Editing a minibinder against an Asgard amidohydrolase-related protein

Target, an amidohydrolase-related domain-containing protein from the Asgard group: MTIDIHTHLGPDRMSARHVQRADVTEHASTLVEKMDEFGIKKAVLTPVAPYIPTEIYMEAANIHPDRLLAACSVMPRPISVAREQLESYADQGAVALVLEESMFYPEDPAVTTIVHVAVKKGLPVFFHSANISNGMLKLIDRVTETFPEGRFVLLHMGGLFGFPRTTSLIGRENLWLEISSTIIKLVESPLRVFLDAVAQDRGVRRLVFGSEHHTDYPHLLAALNMMSLNVETSRAIMHENAERILGV

Starting binder, 92 residues: HRRRRRDDDDDDDDEDDFEELEEQVDLFAEKFKKRHGDHYDEEEVKEFLKWAVKYFKKNPKSPHLKKLFKEFRREIREFLEEYDADDDDDDD

Predicted structure:
């Protein structure tokens, strides 16, 4: 049994920004069919303001409420708008807040303020980064310490080339690293040896399953199988960490 | 507040090992681009390798990290040799 905490609609992973509202039913049904094929019980649709609107993913989640959940995403500025949007999305059943690194300056106090609102609403915060910056590392370090009751996820393990910088954050009790794309690229290359070193030295129990797109399901499962995980770590990555993050 | 002195030995070893890999960064980045997608920045690949080498060397007496560092360097060499063999076939 597997929970996918990070996915998108569309026929392929390059199409997420182009999904039209008229096509939501078709794309959501395709995702659920692929989830059935690969044993994925639930998936979180992760919008990215402003490019992938929250409302499209909330509609998809409502079509398949037993299978699909929707996160929300807001631009941190203007802060009064961001706060109002986040509170409204939380009241509508959003299961997480997604913050896209390219849309804010990590030192901006508005970002910490919006994170605090999410924590107060009981929402985990997902940080999306294709290649994590030092500024984002400092932000994540700060919010995980400031809000020990908060739950924080770094999507893509910080990106393939950002991953080594994130190793100082591994082991924080309220921080997880979501594996999509990056784990496949690590395992399929000589960089897998670095991942093996991290696994032996620090453990990998705080990784969490996510796909970015359902076309990666077979590749993600193959990559995890090649890691020779013990049963407890495998359960943590496949569903227990997601259950903790989402409060289920 | 006290600073550490600059005579820490581990930093020098990391730089020597990174220099060995640094010469191959362009080829490594190119092969990653071919296999995994577009637009890898050469500086990002450099930083990855530098940070990875530092990670391997943080406990030089650890037999686990020592063995994995040798394996890491061997896997990179073999990865690049596969790239060179493919180019030779095309040129012949």
């Amino acid at each position: 049994m597997t929970i996918d905490i990070h996915t998108h609609l569309g026929p392929d992973r390059m199409s997420a920004r182009h999904v039209q509202r008229a096509d939501v039913t078709e794309h959501a049904s395709t995702l659920v069919e692929k989830m059935d094929e690969f044993g994925i019980k639930k998936a979180v649709l992760t919008p990215v303001a402003p490019y992938i609107p929250t409302e499209i993913y909330m509609e998809a989640a409502n079509i398949h409420p037993d299978r699909l959940l929707a996160a929300c995403s807001v631009m941190p500025r203007p802060i009064s708008v961001a706060r109002e949007q986040l509170e409204s999305y939380a009241d509508q059943g959003a299961v997480a807040l997604v913050l896209e690194e390219s849309m804010f300056y990590p030192e901006d106090p508005a970002v910490t303020t919006i994170v605090h609102v999410a924590v107060k609403k009981g929402l985990p915060v997902f940080f999306h980064s294709a290649n994590i910056s030092n500024g984002m590392l400092k932000l994540i370090d700060r919010v995980t310490e400031t809000f020990p009751e908060g739950r924080f996820v770094l999507l893509h393990m910080g990106g393939l080339f950002g991953f080594p910088r994130t190793t100082s954050l591994i082991g924080r009790e309220n921080l997880w690293l979501e594996i999509s794309s990056t784990i496949i690229k690590l395992v399929e290359s000589p960089l897998r040896v670095f991942l093996d070193a991290v696994a032996q030295d620090r453990g990998v129990r705080r990784l969490v399953f996510g796909s970015e797109h359902h076309t990666d399901y077979p590749h993600l499962l193959a990559a995890l199988n090649m890691m020779s995980l013990n049963v407890e770590t495998s359960r943590a990555i496949m569903h227990e960490n997601a259950e903790r993050i989402l409060g289920v | 507040h006290r600073r550490r002195r600059r005579d820490d030995d581990d930093d020098d070893d990391d730089e020597d090992d990174f220099e060995e890999l640094e010469e191959q960064v362009d080829l490594f980045a190119e092969k990653f681009k071919k296999r995994h997608g577009d637009h890898y920045d050469e500086e990002e690949v450099k930083e990855f390798l530098k940070w990875a080498v530092k990670y391997f060397k943080k406990n030089p007496k650890s037999p686990h990290l020592k063995k994995l560092f040798k394996e890491f360097r061997r896997e990179i060499r073999e990865f690049l040799e596969e790239y060179d063999a493919d180019d030779d076939d095309d040129d012949d």

The site is largely helical. Target residues L160, F161, P164, P190, L191, V193 and F194 form a nonpolar surface, accompanied by charged R165, R192 and D201. None of these binders has been made or assayed, so all structures and outcomes are predictions. Each variant is compared with its parent, the best design so far.

Problem: Binder E75, in helix 4, touches target P190 and V193 and forms a salt bridge with R192. What follows from E to W at position 75?

Solution: Predicted binding is weaker, with no reliable pose. Losing the charge pair or adding bulk could be responsible.

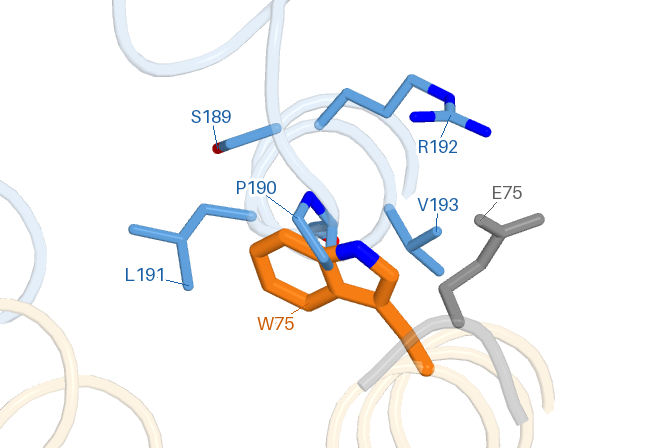
E to W at position 75, overlaid on the parent's pose near target P190, R192 and V193, with the old side chain gray, the new orange and the target blue. Each close-up shows one of several predicted models, with close polar atoms joined by dashes; the description keeps to bonds found in a majority of the models.

Problem: Binder F56, in helix 3, rests against target F194 and A197. How does F to M at position 56 fare?

Solution: Computed binding goes down, and the binder's placement becomes uncertain. Flexible methionine may cover this patch less well than a flat ring.

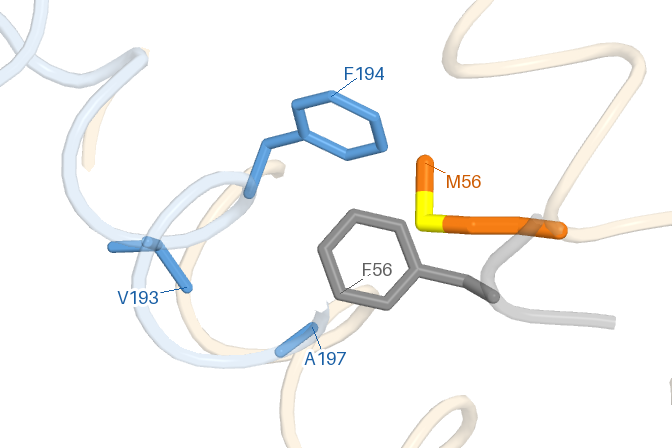
F to M at position 56, overlaid on the parent's pose near target F194 and A197.

Problem: Binder F28, in helix 2, lies against target P190 and L191. What does F to W at position 28 do?

Solution: This is a predicted loss, without a trustworthy pose. The larger ring system may not fit.

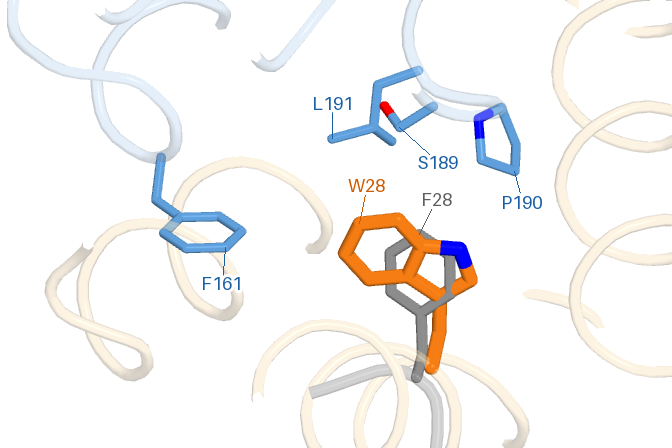
F to W at position 28, overlaid on the parent's pose near target P190 and L191.

Problem: Binder E71, in helix 4, touches target V193. What about E to F at position 71?

Solution: The modelled interaction gets weaker. A ring beside valine is chemically reasonable, but with no dependable pose the cause stays open.

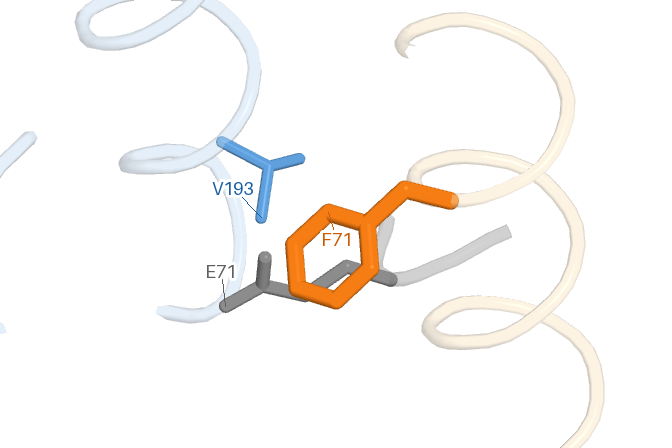
E to F at position 71, with target V193.

Problem: Binder R35, in helix 2, makes no lasting target contact, while F48, in helix 3, touches target L160, F161, P164, L186, L191 and F194. What happens with R to E at position 35 plus F to L at position 48?

Solution: The pair is predicted to diminish binding and leaves the pose unresolved. Shrinking so central a side chain is the likelier cause, though the charge reversal may contribute.

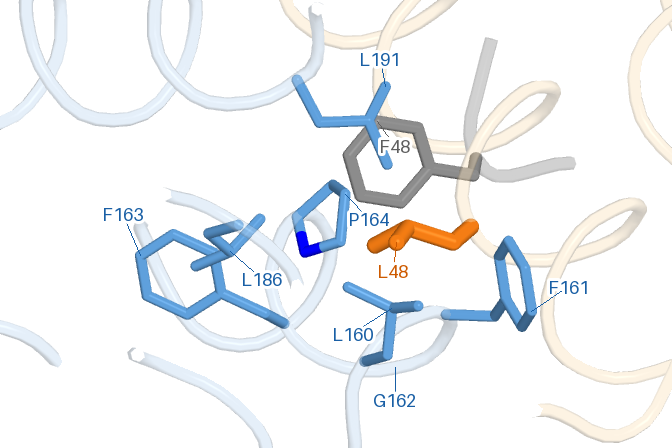
F to L at position 48, overlaid on the parent's pose near target L160, F161, P164 and L191.

Problem: In helix 4, binder F72 meets target L191 and V193, and I76 just grazes P190. How do F to L at position 72 and I to Y at position 76 fare together?

Solution: Computed binding falls, and no clear pose emerges. A gap at 72 or crowding at 76 could explain it.

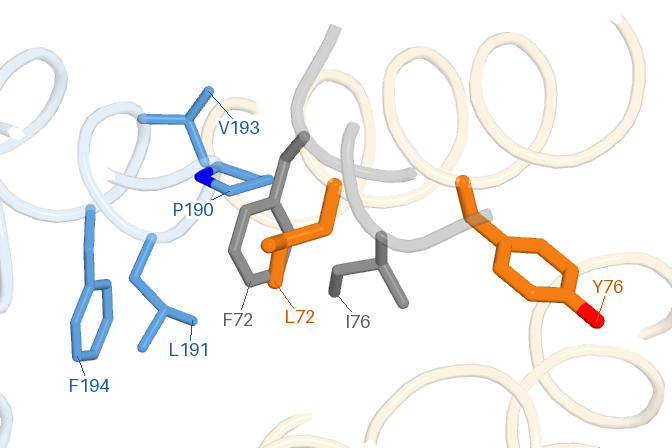
F to L at position 72 and I to Y at position 76, with target P190, L191 and V193.

Problem: Binder F28 still sits on target P190 and L191. What comes of F to Y at position 28?

Solution: Predicted binding weakens, again with an uncertain pose. Tyrosine and tryptophan both add size and a polar group, which this nonpolar spot may not accommodate.

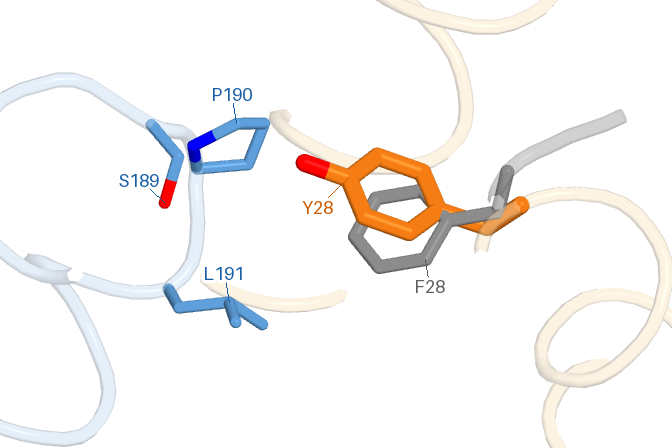
F to Y at position 28, overlaid on the parent's pose near target P190 and L191.

Problem: Binder W51, in helix 3, leans on target P164 and R165. What is the effect of W to E at position 51?

Solution: Predicted binding is stronger, and this variant becomes the parent. E51 keeps both neighbors, and its negative charge plausibly suits R165, although no salt bridge appears. Elsewhere, binder F32 reaches target P190, H64 reaches D201 and L68 reaches Q200, while E71 loses V193 and E75 loses P190 and its bridge to R192.

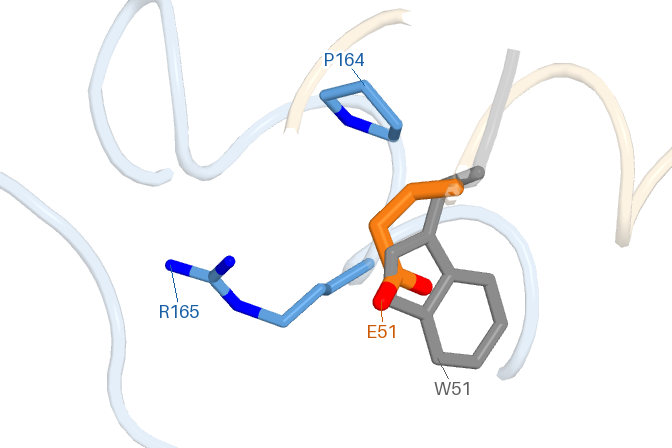
W to E at position 51, with target P164 and R165.

Problem: Binder E51 now touches target P164 and R165. What does E to Q at position 51 change?

Solution: Computed binding drops. Q51 has the same neighbors, though binder H64 loses target D201. Glutamine is similar in shape but neutral, which suggests that glutamate's advantage lies in its charge.

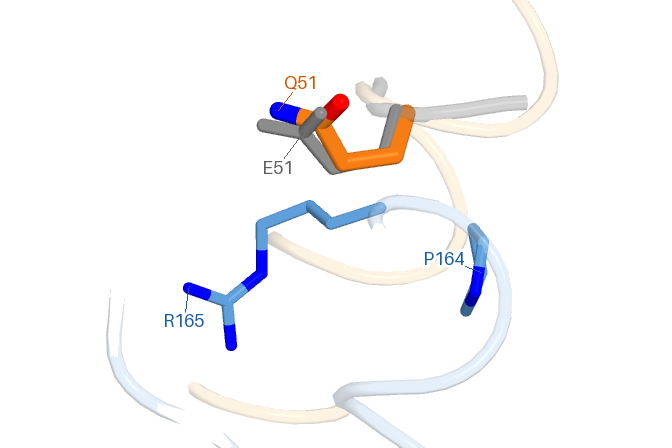
E to Q at position 51, with target P164 and R165.

Problem: Binder V45, in helix 3, contacts target F161. How does V to I at position 45 compare?

Solution: Predicted binding is essentially unchanged, so the parent stays. I45 makes no consistent target contact, suggesting that this position contributes little here.

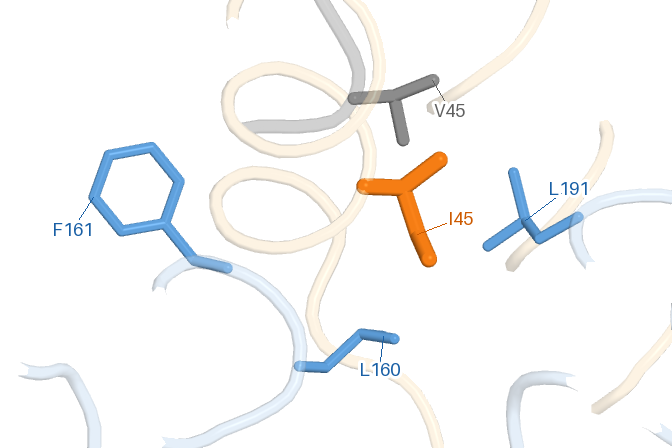
V to I at position 45, with target L160, F161 and L191.

Problem: Binder L68, in helix 4, touches target A197, Q200 and D201 in the parent. What results from L to Y at position 68?

Solution: The modelled interaction gets stronger, and the edit is carried forward. Y68 spans target V193, D196, A197 and Q200, and a ring with a polar tip probably suits this mixed surface. Binder E71 regains target V193, while H64 loses D201 and F72 loses F194.

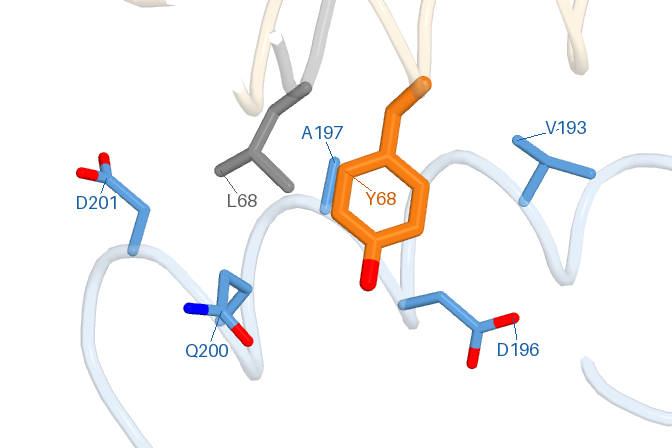
L to Y at position 68, with target V193, D196, A197 and Q200.

Problem: Binder F32, in helix 2, touches target S189 and L191, and V45 touches F161. What happens with F to W at position 32 plus V to I at position 45?

Solution: The result is a predicted gain, and both edits enter the parent. W32 keeps its neighbors and extends to target L160 and F161, I45 touches F161, and binder E44 packs against target N131. Tryptophan's reach across the nonpolar patch is the likelier reason, since I45 alone made little difference earlier, but W32 is never tested separately.

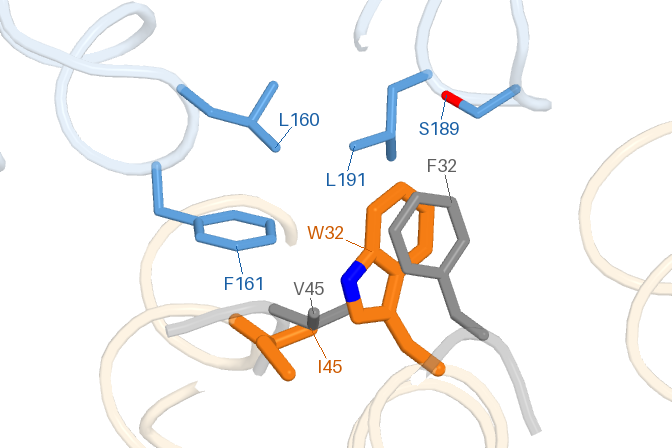
F to W at position 32 and V to I at position 45, with target L160, F161, S189 and L191.

Problem: Binder H36, in helix 2, has no stable target contact in this parent. What does H to Y at position 36 do?

Solution: Computed binding holds about level, and the edit is dropped. Y36 hydrogen-bonds to the backbone of target E188 and touches S189. Binder D38 also gains a salt bridge with target K185, and Y40 reaches L160. The contacts do not explain the flat result.

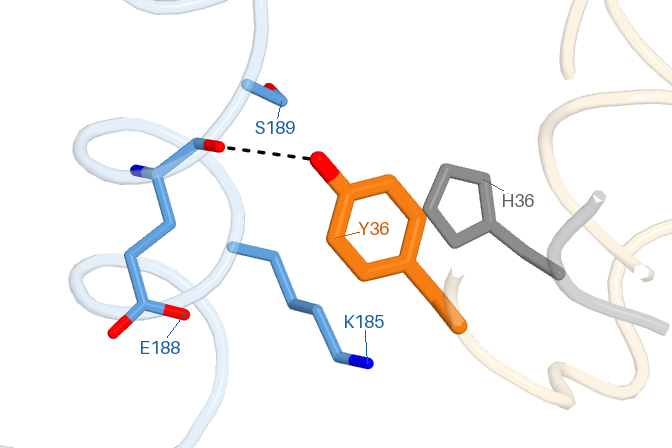
H to Y at position 36, with target K185, E188 and S189.

Problem: Binder F28 covers target P190 and L191, and Y40, in a loop, touches F161. How do F to I at position 28 and Y to F at position 40 fare together?

Solution: Predicted binding is far weaker. Neither new residue holds a target contact, though binder F48 picks up target L160. Isoleucine may be too short, and the lost hydroxyl may have helped position the loop, but their effects cannot be separated.

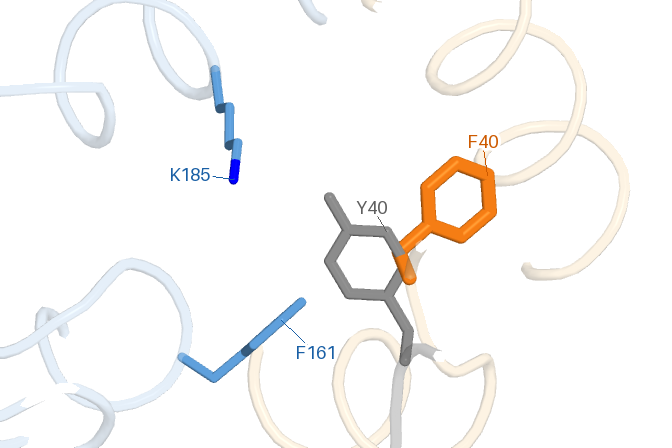
Y to F at position 40, with target F161 and K185.

Problem: In the current parent, binder E75 again touches target P190 and V193 and bridges to R192. What follows from E to L at position 75?

Solution: The predicted loss is large. L75 keeps P190 and V193 but cannot pair with R192. Binder W32 trades target F161 and L191 for P190, and F79 loses P190. Since tryptophan also fares worse here, the charge probably matters, even though the bridge is absent from one improved design.

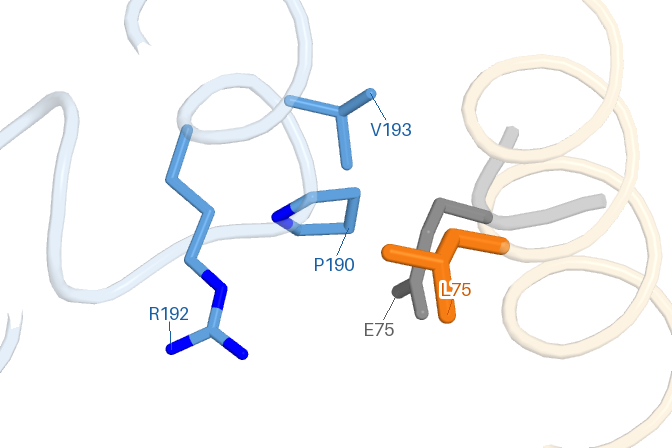
E to L at position 75, with target P190, R192 and V193.

The best design carries W32, I45, E51 and Y68. Its predicted binding is far stronger than the starting binder's, and its interface is modelled with confidence.

Final binder: HRRRRRDDDDDDDDEDDFEELEEQVDLFAEKWKKRHGDHYDEEEIKEFLKEAVKYFKKNPKSPHLKKYFKEFRREIREFLEEYDADDDDDDD

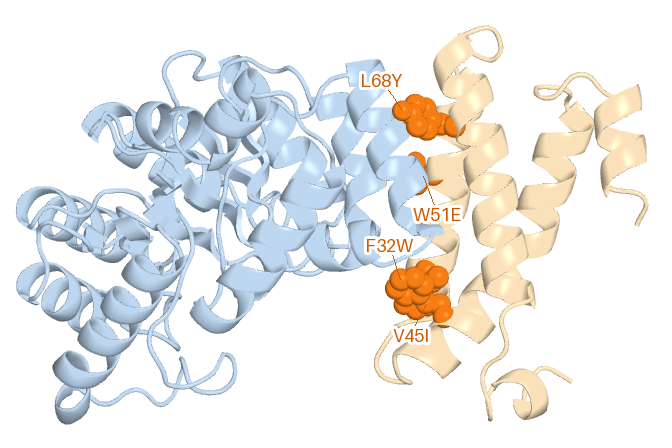
The final complex, with the target pale blue, the binder pale orange and side chains that differ from the start as orange spheres.

For this target, the predictions favor an aromatic core flanked by well-placed acids. Binder F48 and W32 cover the patch around target F161 and L191, with Y40 alongside. F28, F72 and F79 surround target P190 to V193, while Y55 and F56 meet F194, and Y55 hydrogen-bonds to D201. Tyrosine suits the mixed surface at binder position 68, and position 45 accepts valine or isoleucine.

The predictions also favor glutamate at binder positions 51 and 75, beside target R165 and R192. They argue against neutral replacements there, larger rings at 28, methionine at 56 and phenylalanine at 71. Smaller side chains at 28, 48 and 72 also look risky, although that evidence comes only from paired edits.